The target is a response regulator receiver protein from Colwellia.

Target sequence: MIKVMLVDDSPVILSVIESIIRTEVKHDIELLPFLDPSLAKEKFLNISPDFVITDIDMPNVSGFELIEYIKSVASIPILAMSGSSFDDNCTDTILHCSTLYGADHKILKSELSEKFSELVTEIITTL

Starting nanobody, numbered sequentially rather than by an antibody scheme: DVQLQASGGGSVQAGGSLRLSCVASQNLSPKTILGWYRQVPGSQRERVALIHQDEPRYAGSVEGRFTISRDNAKNSIYLQMNNLKPEDSAVYYCRALGPRNYWGQGTQVTVSS

Backbone model:
Amino acid sequence: MIKVMLVDDSPVILSVIESIIRTEVKHDIELLPFLDPSLAKEKFLNISPDFVITDIDMPNVSGFELIEYIKSVASIPILAMSGSSFDDNCTDTILHCSTLYGADHKILKSELSEKFSELVTEIITTL
Amino acid sequence: DVQLQASGGGSVQAGGSLRLSCVASQNLSPKTILGWYRQVPGSQRERVALIHQDEPRYAGSVEGRFTISRDNAKNSIYLQMNNLKPEDSAVYYCRALGPRNYWGQGTQVTVSS
Repeated sequence: MIKVMLVDDSPVILSVIESIIRTEVKHDIELLPFLDPSLAKEKFLNISPDFVITDIDMPNVSGFELIEYIKSVASIPILAMSGSSFDDNCTDTILHCSTLYGADHKILKSELSEKFSELVTEIITTL
Repeated sequence: DVQLQASGGGSVQAGGSLRLSCVASQNLSPKTILGWYRQVPGSQRERVALIHQDEPRYAGSVEGRFTISRDNAKNSIYLQMNNLKPEDSAVYYCRALGPRNYWGQGTQVTVSS
């Protein structure tokens, strides 16, 4: 059972990712979704997830703050995601900066249906 | 802590222009992404424009009409909004996005047809 912490302030994105994991990822995953990145940060040590998926552009606690915190207390892969369901020019800047703060992988939200399951499977097999 | 103060909103007719300003209370790291976001009631805040190390980026809906810029001497960023449309009506927020996340108070932009 692989514990995956998922953080995004959009309930729609959480539901989309849960559905992709359930239908397209063969590994046995305990998905722990958080709408509130402050709560995700607070609960991180108690949960001790194997892998973190986080949005960056969140209004209260940013994904950059969360990535930097997690890297200070653990050595686990972090997948950063950004953007709406539609791509825009701002998203590339945000995702590039996430790697400067320590994200190991990145994905555009516009790419979830096409690339997410393969990327997550690759990350899990290298744990 | 950093404080951001946004200003410059108002009411204009479609086709008009406004310039938003945002002043930071202190210097920000060069890694910090500065930007403008907007929000219509009942919706999430959406990105409008970002600037990082003098490289601007824009949402597709505003590209060609809006220009983000910064003045490091005044700890300020600006959003020049030209050819405004009713769809641009929103509360606009400036943001400093880094490991610490700071928001300005909103400034209302209203574009009438």

Everything said here about structures and binding comes from computational prediction, not measurement.

The first design puts glutamine in place of the nanobody's Ile33, threonine in place of Ala59 and lysine in place of Arg95. In the starting nanobody, our reference for now, Ile33 in CDR1 rests against the target's Phe64, Thr93, Ile94 and Cys97, while Ala59 in CDR2 grazes target Asp88 and Cys90. Arg95 in CDR3 forms a salt bridge with target Asp57 and a hydrogen bond to the Met58 backbone. All told, this variant is predicted to bind more weakly, and it has no reliable binding pose. A polar amide may suit that greasy patch poorly, and lysine lacks arginine's hydrogen-bonding geometry, but the effects can't be separated.

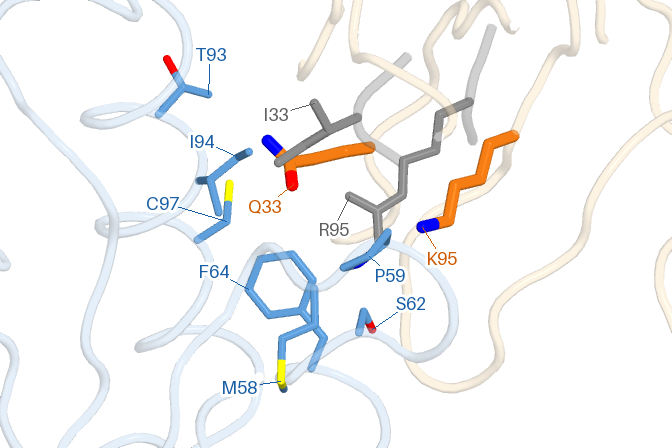
Binder mutations Ile33Gln and Arg95Lys near target Met58, Phe64, Ile94 and Cys97, with old side chains gray, new ones orange and target residues blue. Only one of the repeated predictions is pictured each time, with dashes for its possible hydrogen bonds; some don't hold up in repeat predictions, and the text doesn't count them.

Next come tyrosine in place of Pro99 and histidine in place of Asn101, both in CDR3. The proline lies against target Glu68 and Tyr101, and the asparagine hydrogen-bonds to the backbone of target Met58, Pro59 and Asn60. One would expect this variant to bind more weakly than the reference. Its placement is uncertain; perhaps the loop needs proline's stiffness, or histidine cannot reproduce the amide's bonds.

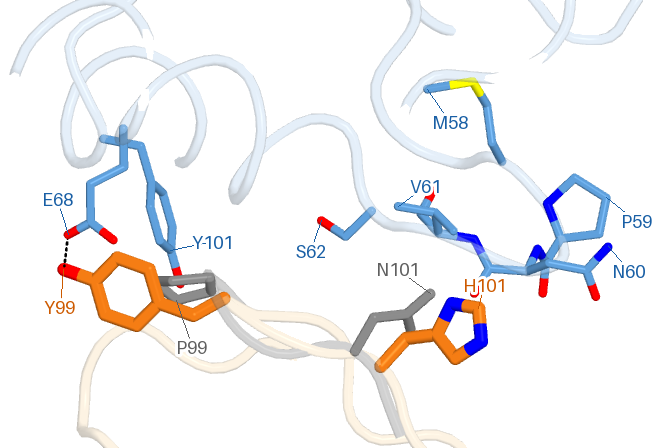
Binder Pro99Tyr and Asn101His with target Met58, Pro59, Asn60, Glu68 and Tyr101.

Another design has leucine in place of Ala59, proline in place of Arg95 and aspartate in place of Gly98. Ala59 and Arg95 sit as before, and the backbone of Gly98 hydrogen-bonds to target Ser62. The prediction places this combination below the reference, without a trustworthy pose. Proline cannot make the salt bridge, and aspartate brings negative charge toward an already acidic surface, so either could contribute.

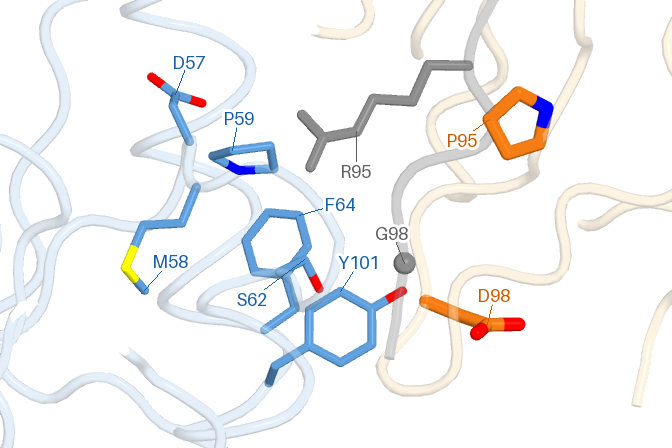
Binder Arg95Pro and Gly98Asp with target Asp57, Met58, Ser62 and Phe64.

Now take tyrosine in place of Leu97, a CDR3 residue that leans on the target's Phe64. Taken alone, this mutation may well loosen binding, going by the prediction. No clear pose emerges. The ring may fit badly in these surroundings, or its hydroxyl may be buried without a partner.

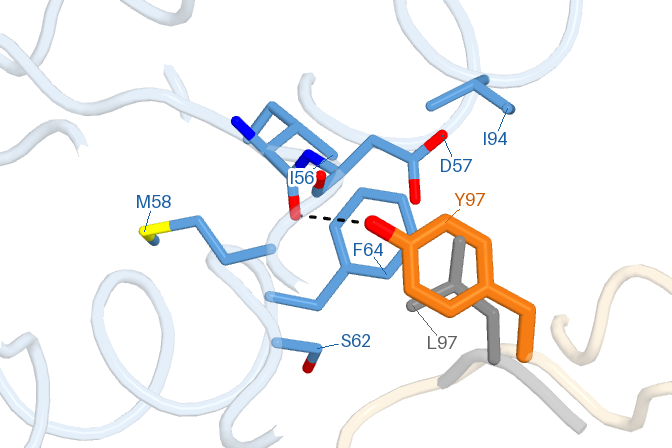
Binder Leu97Tyr with target Asp57, Phe64 and Ile94.

The following design pairs isoleucine in place of Leu97 with arginine in place of Pro99, changing the residues that meet target Phe64 and target Glu68 and Tyr101, respectively. Overall, its modelled binding is weaker and its pose unresolved. Arginine looks like a natural partner for Glu68, but losing proline or branching the side chain near the backbone at 97 could reshape the loop.

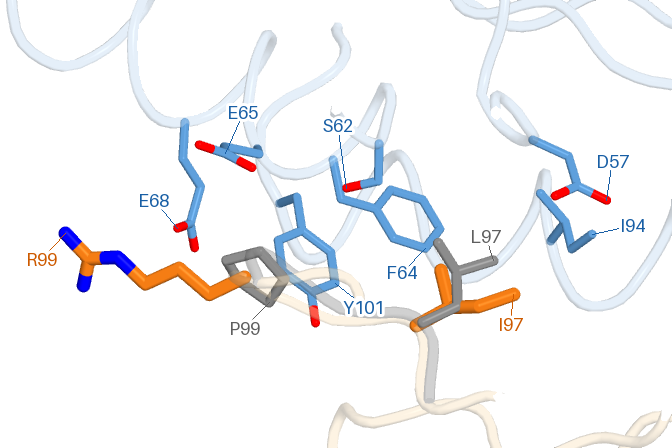
Binder Leu97Ile and Pro99Arg with target Phe64, Glu65, Glu68 and Tyr101.

Staying in CDR3, phenylalanine goes in place of both Gly98 and Asn101, which hydrogen-bond to target Ser62 and to the target backbone from Met58 to Asn60. This variant is expected to bind less tightly than the reference, and it cannot be placed with confidence. The rings may crowd the loop, and phenylalanine has no side-chain hydrogen bonds to offer.

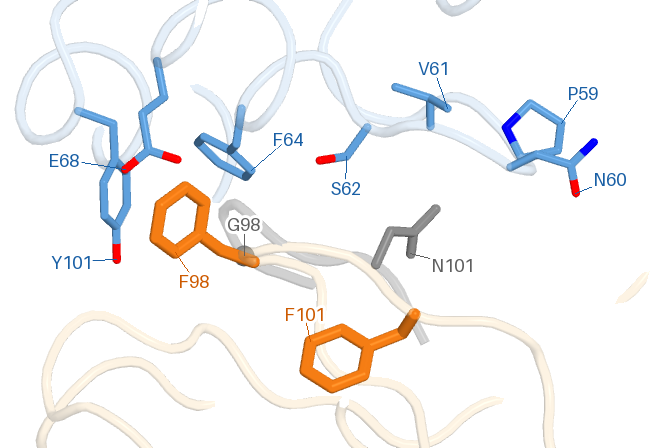
Binder Gly98Phe and Asn101Phe with target Pro59, Asn60, Ser62 and Phe64.

Then we have tyrosine in place of Ile33 and leucine in place of Tyr58. Ile33 covers the patch around target Phe64 and Ile94, whereas Tyr58 in CDR2 only brushes target Asn89 and Cys90. Computed binding falls below the reference, again with no dependable pose. Tyrosine could be too large for the space at 33, though this pair alone can't establish that.

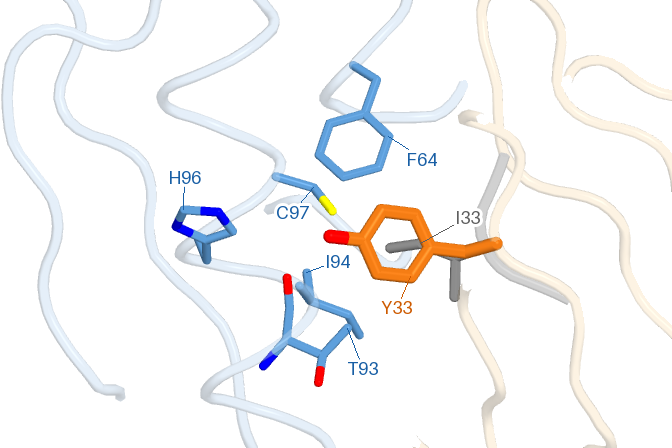
Binder Ile33Tyr, laid onto the earlier design's pose, with target Phe64, Thr93, Ile94 and Cys97.

Leucine in place of Tyr58, at the rim by target Asn89 and Cys90, also gets a design to itself. On its own, it is predicted to bind about as tightly as the reference, which stays unchanged. The backbone of Leu58 hydrogen-bonds to target Asn89 without evident benefit. The ring thus seems dispensable, which points to tyrosine at 33 as the likely trouble in the previous design.

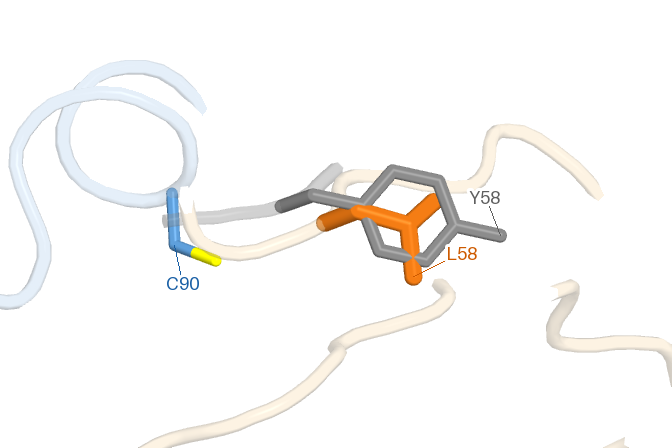
Binder Tyr58Leu with target Cys90.

Next is phenylalanine in place of Arg95, the partner of target Asp57 and the Met58 backbone. On balance, the variant is predicted to bind more weakly, and its pose is uncertain. This time the position is isolated, and the likely reason is that a nonpolar ring supplies neither the positive charge nor the hydrogen-bond donors this site uses.

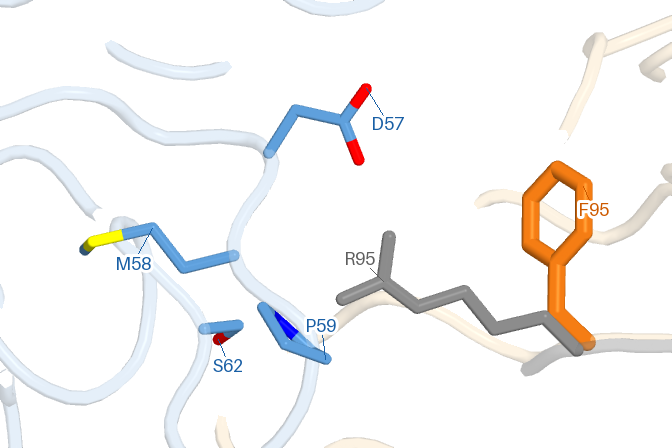
Binder Arg95Phe with target Asp57, Met58, Pro59 and Ser62.

Back at the rim, aspartate goes in place of Tyr58 and its light contact with target Asn89 and Cys90. One would expect tighter binding from this variant, and it becomes the reference. Asp58 merely skims target Cys90, so the contacts don't explain the gain. An indirect effect on the shape of CDR2 is one possibility.

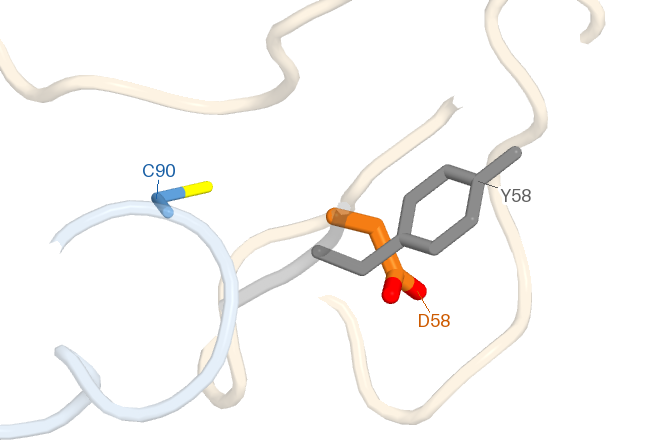
Binder Tyr58Asp with target Cys90.

With Asp58 carried forward, the next design has proline in place of Leu50, asparagine in place of Arg57 and serine in place of Gly98. In CDR2, Leu50 sits against target Cys90 and Ile94, and Arg57 against target Asn89 and Cys90; Gly98 bonds to target Ser62. The prediction puts this variant far below the reference, with no credible pose. Proline could distort the strand at 50, while asparagine has less reach than arginine, but no single cause can be assigned.

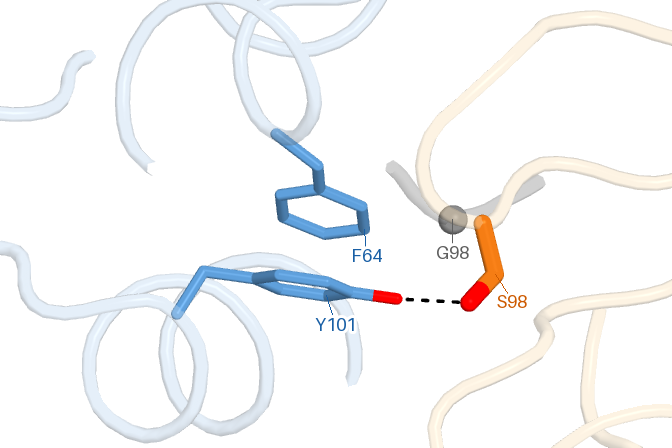
Binder Gly98Ser with target Phe64 and Tyr101.

Consider leucine in place of Asp58 together with phenylalanine in place of Ala59, where both old residues just graze target Cys90. This pair may well bind far less tightly than the reference, according to the model, and its position on the target is unclear. Leucine only matched tyrosine earlier, so giving up aspartate probably costs something, and a bulky neighbor may add to that.

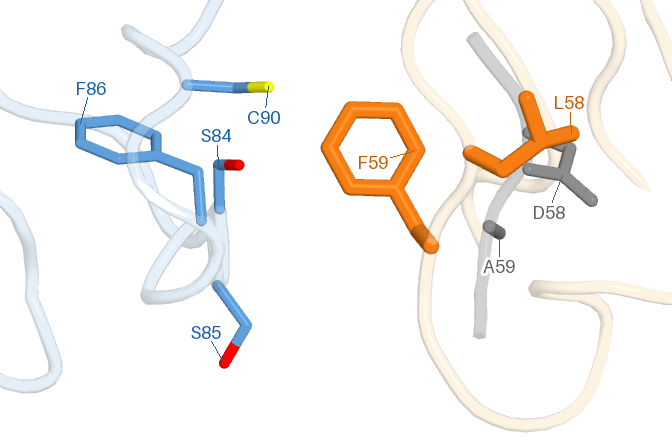
Binder Asp58Leu and Ala59Phe with target Ser84, Ser85, Phe86 and Cys90.

Another pairing is methionine in place of Ile33 and isoleucine in place of His52. Both old residues touch target Thr93 and Cys97, with Ile33 also reaching Phe64 and Ile94. All told, predicted binding is much weaker, and no firm pose is found. Both replacements are hydrophobic, so greasiness alone seems insufficient; a compact branch at 33 or a flat ring at 52 may matter.

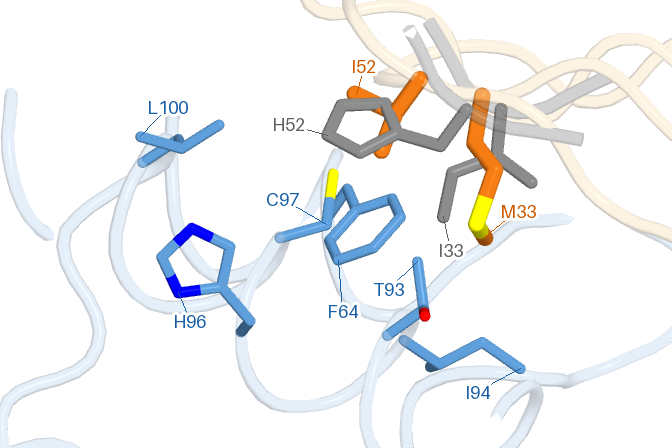
Binder Ile33Met and His52Ile with target Phe64, Thr93, Ile94 and Cys97.

Now phenylalanine goes in place of Leu28, His52 and Leu97 at once. Leu28 in CDR1 has no lasting contact with the target, His52 in CDR2 lies on target Thr93 and Cys97, and Leu97 meets target Phe64. This variant is expected to bind more tightly and takes over as the reference.

Phe28 still makes no lasting contact, but Phe52 extends to target Leu100 and Phe97 adds target Ile94. Binder Lys31 now rests on target Leu100 and hydrogen-bonds to its backbone, while the bond from Gly98 to target Ser62 and the contact of Pro99 with target Glu68 disappear. Fuller coverage of the hydrophobic surface is a plausible reason, though no mutation can take the credit alone. That phenylalanine is accepted at 97 hints that tyrosine's hydroxyl was the earlier problem, although the surrounding sequence differs too.

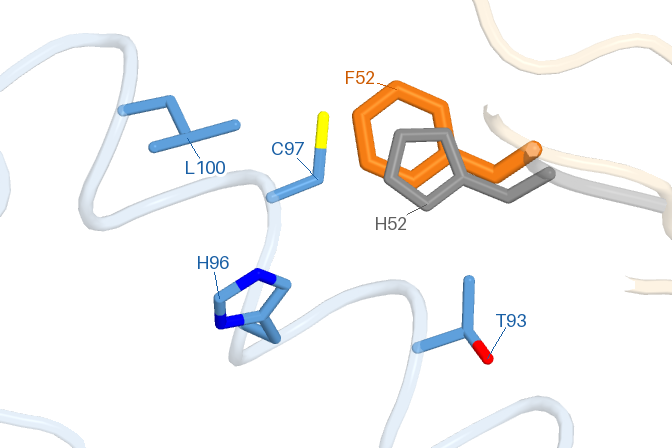
Binder His52Phe with target Thr93, His96, Cys97 and Leu100.

Keeping those phenylalanines, the next design returns tyrosine in place of Asp58, which only skims target Cys90. Its computed binding lands far below the reference. Tyr58 brushes target Asn89 and Cys90, Gly98 regains its bond to target Ser62, and framework Tyr37 loses its packing against target Asp57. These small shifts hardly account for so large a drop, but the preference for aspartate now holds in both backgrounds.

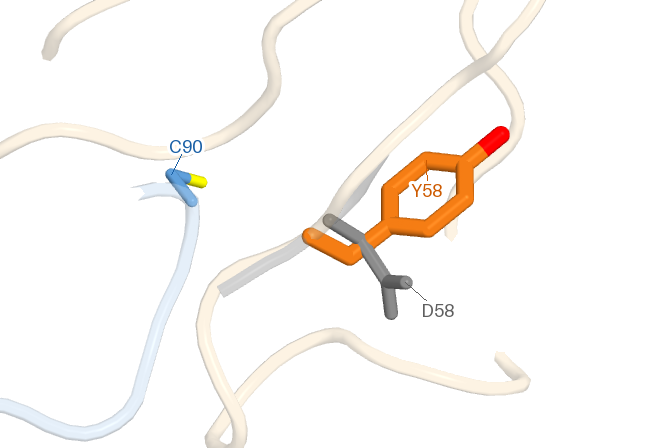
Binder Asp58Tyr with target Cys90.

Then come valine in place of Lys31 and tyrosine in place of Arg100. Lys31 in CDR1 lies against target Leu100 and Tyr101, hydrogen-bonding to the backbone of the former and, through its own backbone, to the latter. The binder's Arg100 in CDR3 grazes target Glu65. Together, these mutations may well weaken binding in the model. Val31 keeps the contacts with target Tyr101 but loses those with Leu100, and binder Tyr100 still only grazes Glu65. Valine's short reach could be responsible, as could removing positive charges near an acidic target.

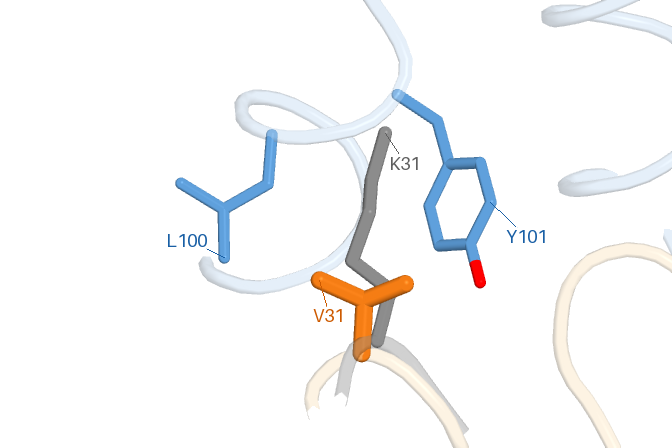
Binder Lys31Val with target Leu100 and Tyr101.

A single mutation follows, phenylalanine in place of Lys31, at the same contact with target Leu100 and Tyr101. Overall, it is predicted to bind more weakly. Phe31 touches target Leu100 and keeps its backbone bond to Tyr101, but loses the bond to the Leu100 backbone and the packing against Tyr101. Gly98 and Pro99 recover their contacts with target Ser62 and Glu68, apparently without making up the difference. Both replacements at 31 lack the Leu100 hydrogen bond, suggesting that lysine's charged tip matters.

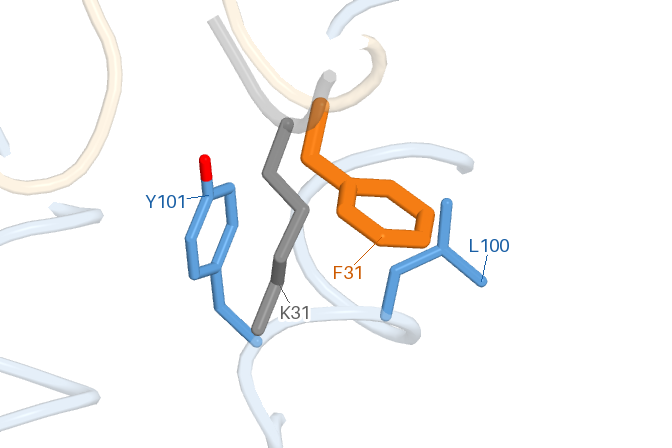
Binder Lys31Phe with target Leu100 and Tyr101.

Next, aspartate goes in place of both Arg95 and Gly98. Arg95 still pairs with target Asp57 and the Met58 backbone, while Gly98 sits loosely by target Ser62, Phe64, Glu65 and Tyr101. One would expect far weaker binding than the reference, and the pose is unreliable. Trading a salt bridge for like charges is a likely cause, and Asp98 may also be repelled by target Glu65.

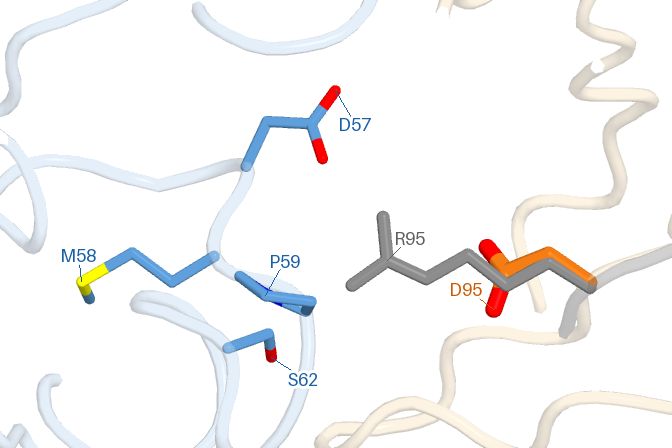
Binder Arg95Asp, laid onto the earlier design's pose, with target Asp57, Met58, Pro59 and Ser62.

Another design puts serine in place of Pro30 and isoleucine in place of Leu50. Pro30 in CDR1 has no persistent target contact, and Leu50 rests on target Cys90 and Ile94. The prediction places this variant above the reference, so both mutations are kept. Ser30 makes no persistent contact either, Ile50 adds target Thr93, and binder Arg57 gains a hydrogen bond to that same threonine. Isoleucine may fit the helix more snugly, though serine could also help by relaxing CDR1.

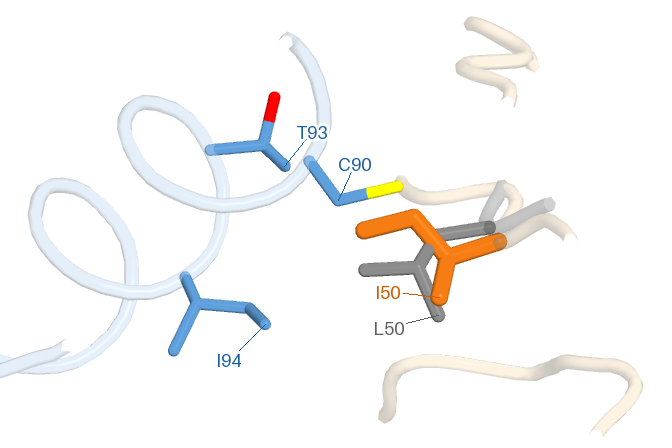
Binder Leu50Ile with target Cys90, Thr93 and Ile94.

That last design is the best overall, with a confidently modelled interface and far stronger predicted binding than the start. It carries Phe28, Ser30, Ile50, Phe52, Asp58 and Phe97.

Final sequence: DVQLQASGGGSVQAGGSLRLSCVASQNFSSKTILGWYRQVPGSQRERVAIIFQDEPRDAGSVEGRFTISRDNAKNSIYLQMNNLKPEDSAVYYCRAFGPRNYWGQGTQVTVSS

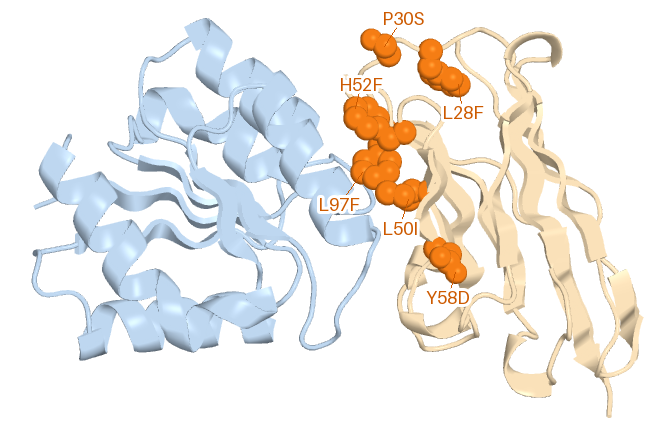
The whole final complex, with the target pale blue, the binder pale orange and side chains that differ from the start as orange spheres.

For this target, the predictions favor well-fitted hydrophobic side chains over its Phe64 and the helix face from Cys90 to Leu100. On the binder, that means branched isoleucines at 33 and 50 and phenylalanines at 52 and 97, with Pro99 against target Tyr101. Beside this patch, they favor positive and polar partners. Binder Arg95 and framework Arg47 pair with target Asp57, and Arg47 also with Asp88. Binder Tyr37 hydrogen-bonds to Asp57, while Asn101 and Trp103 bond to the target backbone around Pro59. Binder Tyr37, Arg47 and Trp103 were never varied, so their importance is inferred from contacts. At the edges, the predictions favor binder Lys31 reaching target Leu100, Arg57 reaching target Thr93, and aspartate at 58, for reasons the contacts leave open.

The predictions argue against losing the binder's Arg95, putting hydrophobic residues at 31 or 58, and placing tyrosine at 97 or, probably, 33. Every design that changed binder Ala59, Gly98, Pro99 or Asn101 also fared worse, but always alongside other mutations, so treat those as cautions rather than rules.